The target is a DUF3168 domain-containing protein from Eggerthellaceae, possibly a single domain of it: MDARELRRLLLETGMEVHYGHFTGDHPMPYLTYREVGTRDMSADNRALVRTRRWDIDLYTRGKQPEASAKVEALLDAHGIRFSATEYEAADGAFLQTVYEVRLMA

The starting binder is an antibody Fv: VH: QVHLEESGGGLVKPGGSLRLSCVASGFSFSKYIFSWIRQAPGKGLEWLSYIDGQGRSTSNADSMKGRFTISRDNARSSLYLQVHSLRVEDTAVYYCARQPTVRSPKSGDFLHWGQGTLVTVSS VL: QSALTQPPSASGTPGQRVTISCSGSSSIIVDGRPHWYQQLPGTAPKLLIYSYYRQRSGVPDRFSGSRSGTSASLAISGLRSEDEADYYCAAWDSSTNRVVFGTGTKVTVL

Predicted complex (target, then binder):
């Protein structure tokens, strides 16, 4: 799965989806996605499987279980394993949920 | 506004015990995972342990093993560190810190810290 | 031997760029995605950067984080006298199930 396929997948949530950067105020909830690098699984110091690491960030005004459930259900339906971490903004204005995923190259 | 305040530090003789407290306000205490972190004078930061919303703690630093007990009282929005058999090397500022996530102890990104409470272990 | 190693010091003049490294095993650097703290004298640490590169809201853009291999880096561009502080990286270590703090770096503004 490449970046274009990931974007198309995330758009199925019905949320705005933006690559890697914030270009002004966006109505919440919205999603961003960004590649963070590769982690190869290897034997004998040679890569056997190449995976690309992606961050998918969900921004909500407060805790919105329905928004996170949409993202998680979509990832589950496509067999994409993830870990999730929630971060509150310093001023409490929004909640950021970070999904760390690995996609095969 | 999230606030954490430690107390219960002080001067204690080697072999003594103290109970450190961290009182929280400004958020739903029971939903969050907390850690204790300490810093000896002029030294770096040392993570000690975490406690989840259900009062479970499944990992701690080797330095803490068998001598420190972490606990919480959700009704009082309070976190505790009971320290026993204190040694001179336990002299440090002790901090409580809140994780940004509510699901997993797998962290290290402590967003909110208390001011710290000083424990001095000396004859 | 610390599980996360930082240089003990770094220095620069006002306006310069200072970079601090944080090195460790893949169970820490790759799996744990290091975070960065600033600690001013007599105060609790303040989270600047989380998960490699994410700026804490309210942190100036001149603080940035990155990773290359099993090394994470904090960069301070446009160095100012108020940046003189101790800096720590930190991460979850998946091999021990513990949080690890780096050895710390004292930044001096000349």
């Amino acid at each position: 799965m490449d970046a274009r396929e990931l974007r198309r997948l995330l758009l199925e949530t019905g949320m705005e989806v933006h690559y890697g950067h914030f270009t002004g105020d966006h109505p919440m909830p919205y999603l961003t996605y960004r590649e963070v690098g590769t982690r190869d699984m290897s034997a004998d110091n040679r890569a056997l499987v190449r995976t690309r690491r992606w961050d998918i960030d969900l921004y909500t005004r407060g805790k919105q279980p329905e928004a996170s459930a949409k993202v998680e259900a979509l990832l589950d339906a496509h067999g994409i394993r993830f870990s999730a971490t929630e971060y509150e903004a310093a001023d409490g204005a929004f909640l950021q949920t970070v999904y760390e995923v690995r996609l095969m190259a | 506004q999230v606030h954490l305040e430690e107390s219960g530090g002080g001067l204690v003789k080697p072999g003594g015990s103290l109970r450190l407290s961290c009182v929280a306000s400004g958020f739903s205490f029971s939903k969050y995972i907390f850690s204790w972190i300490r810093q000896a004078p002029g030294k770096g930061l040392e993570w000690l342990s975490y406690i989840d919303g259900q009062g479970r703690s499944t990992s701690n630093a080797d330095s803490m093993k068998g001598r420190f007990t972490i606990s919480r009282d959700n009704a009082r929005s309070s976190l505790y560190l009971q320290v026993h058999s204190l040694r001179v090397e336990d002299t440090a500022v002790y901090y409580c810190a809140r994780q940004p996530t509510v699901r997993s102890p797998k962290s290290g990104d402590f967003l909110h810290w208390g001011q710290g409470t000083l424990v001095t272990v000396s004859s | 031997q610390s599980a996360l190693t930082q240089p003990p010091s770094a220095s620069g003049t006002p306006g310069q760029r200072v970079t601090i490294s944080c090195s460790g095993s893949s169970s820490i650097i790759v799996d744990g995605r290091p975070h960065w703290y600033q600690q001013l004298p007599g105060t609790a640490p303040k989270l600047l950067i989380y998960s490699y590169y994410r700026q804490r809201s309210g942190v100036p853009d001149r603080f940035s984080g990155s990773r290359s291999g099993t090394s994470a880096s904090l960069a301070i561009s446009g160095l100012r006298s108020e940046d003189e502080a101790d800096y720590y990286c930190a991460a979850w270590d998946s091999s021990t199930n513990r949080v690890v703090f780096g050895t710390g770096t004292k930044v001096t503004v000349l």

The site is mostly a face of strands, where the target's acidic Asp55, Asp57, Glu88 and Glu100 lie among Arg53, Thr85, Tyr87 and Val98. Numbering runs sequentially along each chain. Antibody residues are marked heavy or light, and unmarked residues are the target's. All structures and outcomes here are computed rather than measured.

What does light R33Y + S51E do to the starting template? It is predicted to be severely damaging, leaving no reliable pose. Light Arg33 forms salt bridges with Asp55 and Glu100, which a neutral tyrosine cannot. Light Ser51 only grazes Glu100, and a glutamate there may be repelled by it.

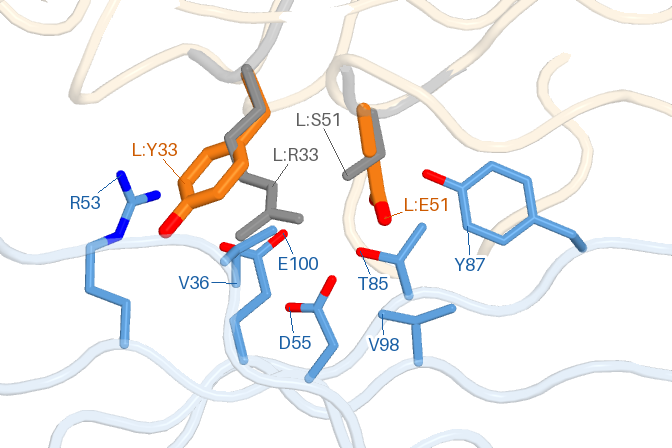
Light R33Y + S51E is overlaid on the template's pose near Asp55 and Glu100, with old side chains gray, new ones orange and target residues blue. In every panel, a dashed line is a polar contact in that particular model; the text follows the consensus of the predictions, so the two can differ.

How does light R33Y + Y52D fare? This mutant is expected to be a far weaker binder, and its placement is uncertain. It gives up the same salt bridges along with light Tyr52's hydrogen bond to Arg53, so the two effects cannot be separated.

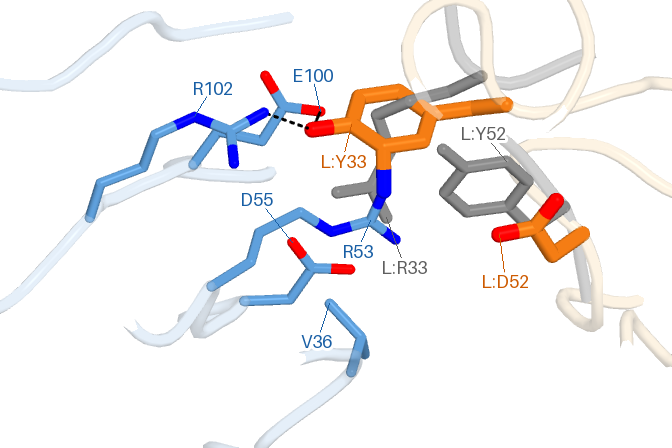
Light R33Y + Y52D is shown with Arg53, Asp55 and Glu100.

What about light R54N + R56V? The pair is computed to be highly unfavorable, with no dependable pose. Light Arg54 pairs with Asp55 and Asp57 and lies against Val98, a span asparagine is probably too short to cover. Light Arg56 hydrogen-bonds to the Glu88 backbone and rests on Ala90, and valine has no polar side chain.

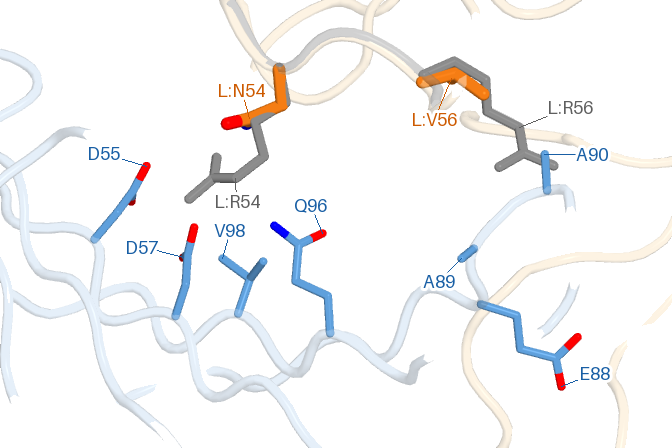
Light R54N + R56V is overlaid on the template's pose near Asp55, Asp57 and Glu88.

What comes of light V30G + R33Y + R56P? Heavy damage is predicted, and the complex is left unresolved. Besides replacing light Arg33, the mutant removes the light Val30 side chain that leans on Arg39. Proline may also distort light CDR2 where it meets Glu88.

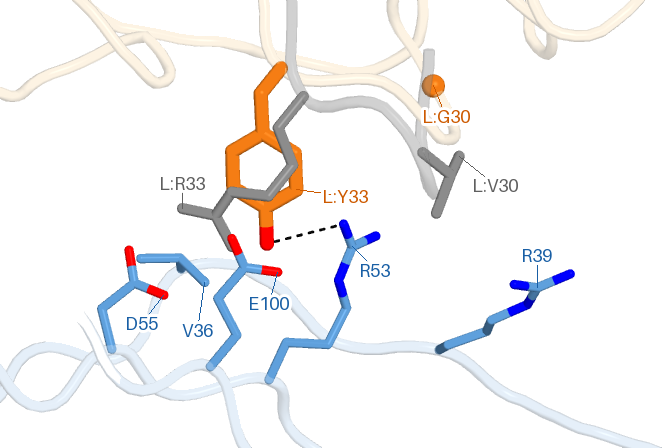
Light V30G + R33Y is shown with Arg39, Arg53, Asp55 and Glu100.

How does light R33Y + R54N compare with the template? A much weaker binder is expected, with no settled position. These two light-chain arginines supply the salt bridges to Asp55, Asp57 and Glu100, so replacing both plausibly leaves that acidic patch poorly matched.

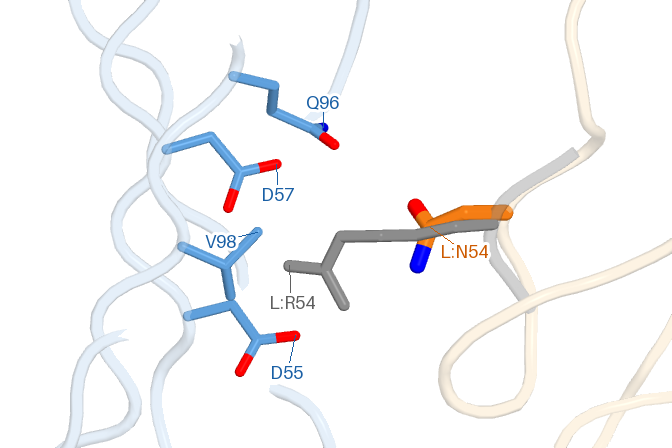
Light R54N is overlaid on the template's pose beside Asp55, Asp57 and Val98.

What happens with light R33H + R54K? It is computed to be strongly unfavorable, again without a trustworthy pose. Lysine keeps the charge but lacks arginine's flat, branched tip, while histidine is shorter and mostly neutral. Roughly conservative substitutions apparently do not suffice around Asp55, though either could be responsible.

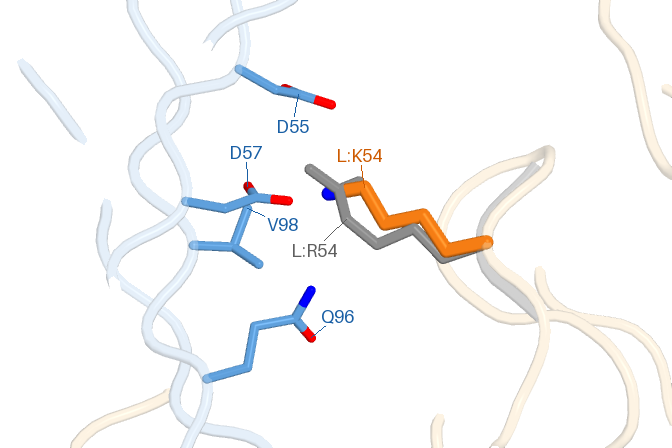
Light R54K is overlaid on the template's pose beside Asp55, Asp57 and Val98.

What is the effect of light Y53M + R56F? The mutant is predicted to be very damaging and cannot be placed with confidence. Light Tyr53 rests on Arg34 and Val36 and hydrogen-bonds to Asp55. Both replacements are nonpolar, so the loop probably loses its hydrogen bonds to Asp55 and the Glu88 backbone.

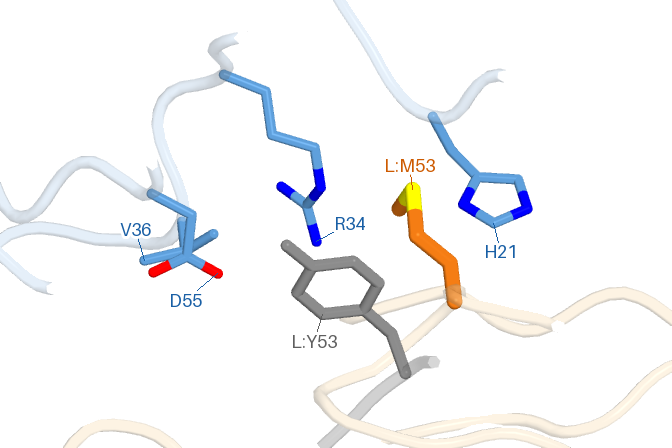
Light Y53M is shown with Arg34, Val36 and Asp55.

Where does heavy T101N + light R54S lead? To a mutant expected to bind far more weakly, with no convincing pose. Heavy Thr101 lies against Thr85, and asparagine may fit there differently. The likelier cause is the small serine at light 54, which could hardly span both aspartates and Val98.

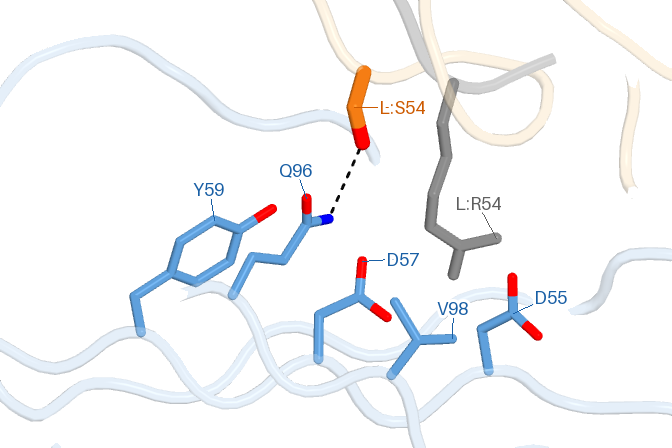
Light R54S is shown with Asp55, Asp57 and Val98.

What does heavy V102S + D109P bring? It is predicted to be advantageous and becomes the template. Heavy Val102 has no lasting contact, whereas serine hydrogen-bonds to Thr85 and the Ala84 backbone. Heavy Pro109 loses aspartate's hydrogen bond to Tyr87 but still sits against it. Heavy Arg103 also gains a backbone hydrogen bond with Ala84, suggesting that the substitutions together seat heavy CDR3 along this strand.

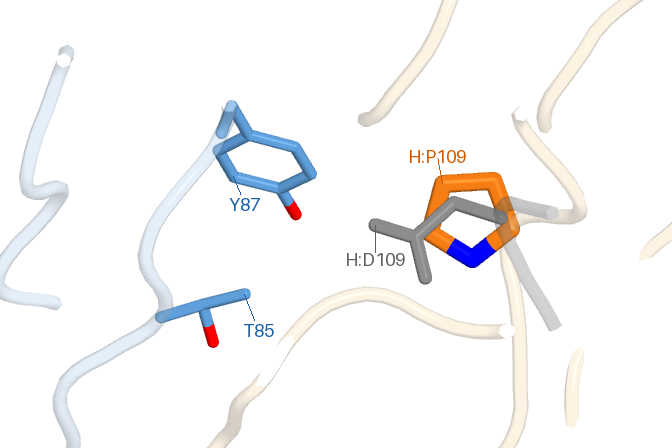
Heavy D109P is shown with Thr85 and Tyr87.

How does heavy S102R + light Y52D + R54Y perform on this template? It is expected to be a much stronger binder, and all three substitutions carry forward. Light Tyr54 trades salt bridges for hydrogen bonds to Asp55 and Asp57, keeps touching Val98, and adds packing on His21 and Gln96. A large side chain with a polar tip thus seems to suit this spot even without charge.

Meanwhile, heavy Arg102 keeps Thr85 but loses the bond to Ala84, and light Asp52 loses Arg53 and only brushes Val36. The tyrosine is the most plausible source of the gain, but it is not tested alone.

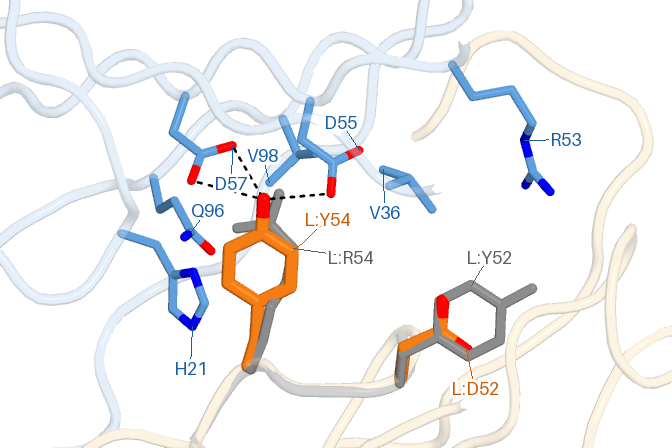
Light Y52D + R54Y is shown with His21, Asp55, Asp57, Gln96 and Val98.

What follows from heavy Y32F + light R33Y + Y54S? Severe damage is predicted, and no reliable pose emerges. Phenylalanine lacks the hydroxyl with which heavy Tyr32 bonds to Glu88. The light chain loses both Arg33's charge and Tyr54's broad ring, so any of the three could contribute.

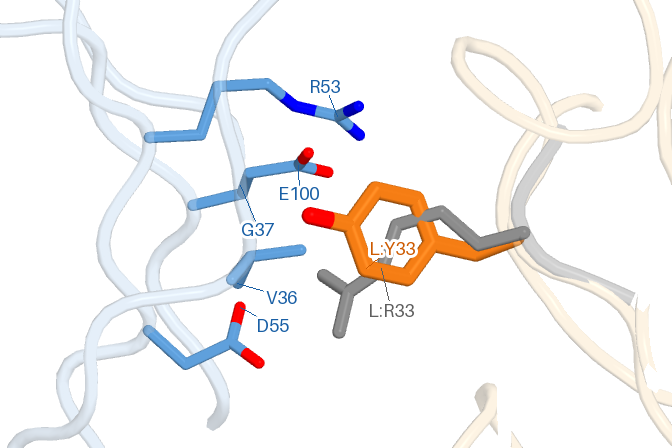
Light R33Y is overlaid on the template's pose near Val36, Asp55 and Glu100.

And heavy T101K + R102S? This mutant is computed to be favorable and takes over as the template. The restored heavy Ser102 regains its hydrogen bond to the Ala84 backbone while holding Thr85, perhaps because a short hydroxyl fits close to the strand. Heavy Lys101 keeps threonine's backbone hydrogen bond with Glu86, so the contacts reveal no separate benefit from it.

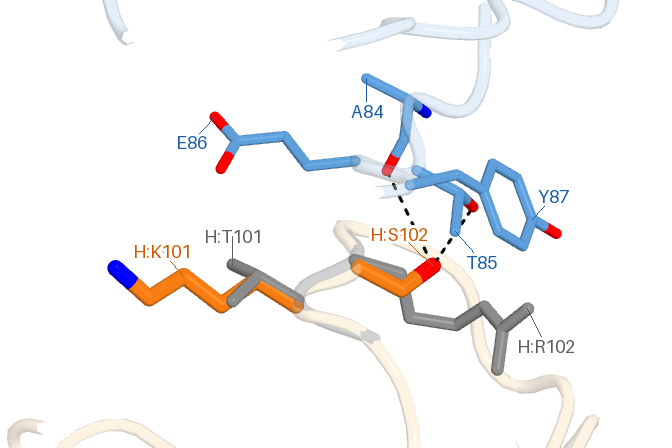
Heavy T101K + R102S is shown with Ala84, Thr85, Glu86 and Tyr87.

What does heavy P109M + light S57Y change? It is predicted to be highly damaging. Heavy Met109 still touches Tyr87. Light Tyr57 makes a backbone hydrogen bond to Tyr87 and reaches Ala93 and Phe94, but loses serine's bond to Ala90. Elsewhere, heavy Tyr32 loses Glu88, heavy Ser102 its bond to Thr85, and heavy Arg103 its salt bridge with Glu72. The added bulk may shift the heavy chain out of position.

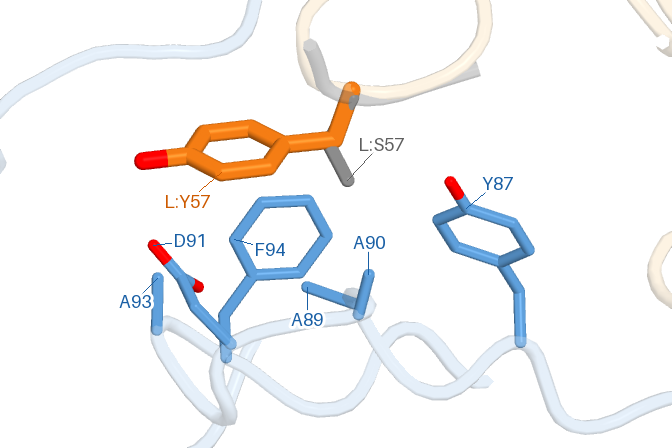
Light S57Y is shown with Tyr87, Ala90, Ala93 and Phe94.

How does heavy S104Y + light Y53V turn out? A weaker binder is expected. Heavy Tyr104 packs against Ser83, which serine only skims. Light Val53 touches His21 and Arg34 but cannot hydrogen-bond to Asp55, and neighboring light Tyr54 slips off Gln96 and Val98. Those losses probably outweigh the new packing.

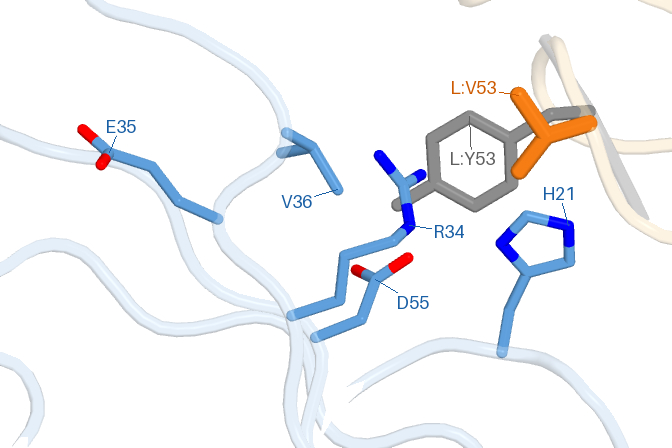
Light Y53V is shown with His21, Arg34 and Asp55.

What results from heavy R103S + light R33Y? It is computed to be very unfavorable, with the pose undetermined. Serine cannot reproduce heavy Arg103's salt bridge to Glu72, and light Arg33's bridges to Asp55 and Glu100 go too. Every mutant replacing light Arg33 fares badly, although each carries another substitution.

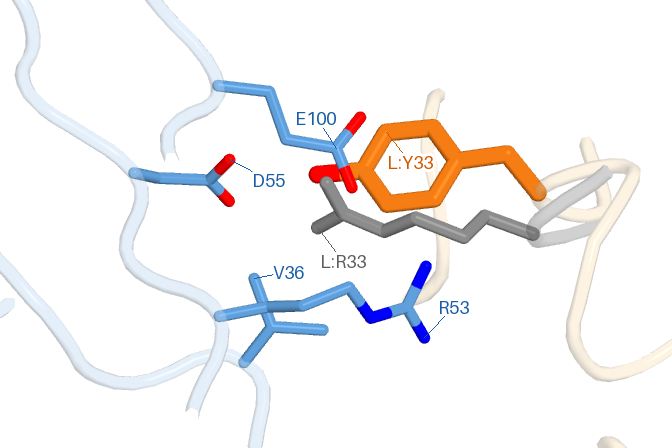
Light R33Y is overlaid on the template's pose near Arg53, Asp55 and Glu100.

The best design carries heavy T101K + V102S + D109P and light Y52D + R54Y. It has a confidently modelled interface and is expected to bind far more strongly than the start: VH: QVHLEESGGGLVKPGGSLRLSCVASGFSFSKYIFSWIRQAPGKGLEWLSYIDGQGRSTSNADSMKGRFTISRDNARSSLYLQVHSLRVEDTAVYYCARQPKSRSPKSGPFLHWGQGTLVTVSS VL: QSALTQPPSASGTPGQRVTISCSGSSSIIVDGRPHWYQQLPGTAPKLLIYSDYYQRSGVPDRFSGSRSGTSASLAISGLRSEDEADYYCAAWDSSTNRVVFGTGTKVTVL

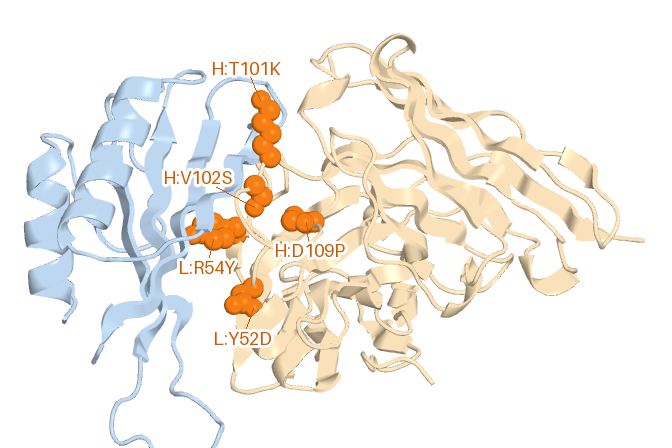
The final complex shows the target in pale blue, the binder in pale orange and side chains that differ from the start as orange spheres.

So what does this target want? At its acidic patch, the predictions favor arginine at light 33 for Asp55 and Glu100, even with Arg53 nearby. They also favor tyrosines at light 53 and 54, which combine hydrogen bonds to the aspartates with packing on Arg34, Gln96 and Val98.

Along Ala84 to Tyr87, they favor a close-fitting heavy CDR3, with backbone bonds from positions 101 and 103, a small hydroxyl at 102, and prolines at 100 and 109 against Tyr87. Heavy Tyr32 and Arg98 hold Glu88, while heavy Arg103 and Lys106 meet Glu72 and Glu100.

They disfavor replacing light Arg33, shortening light 54, putting nonpolar residues at light 53 or 56, and enlarging light 57 and heavy 109 together. Because every mutant combines substitutions, these preferences remain inferences.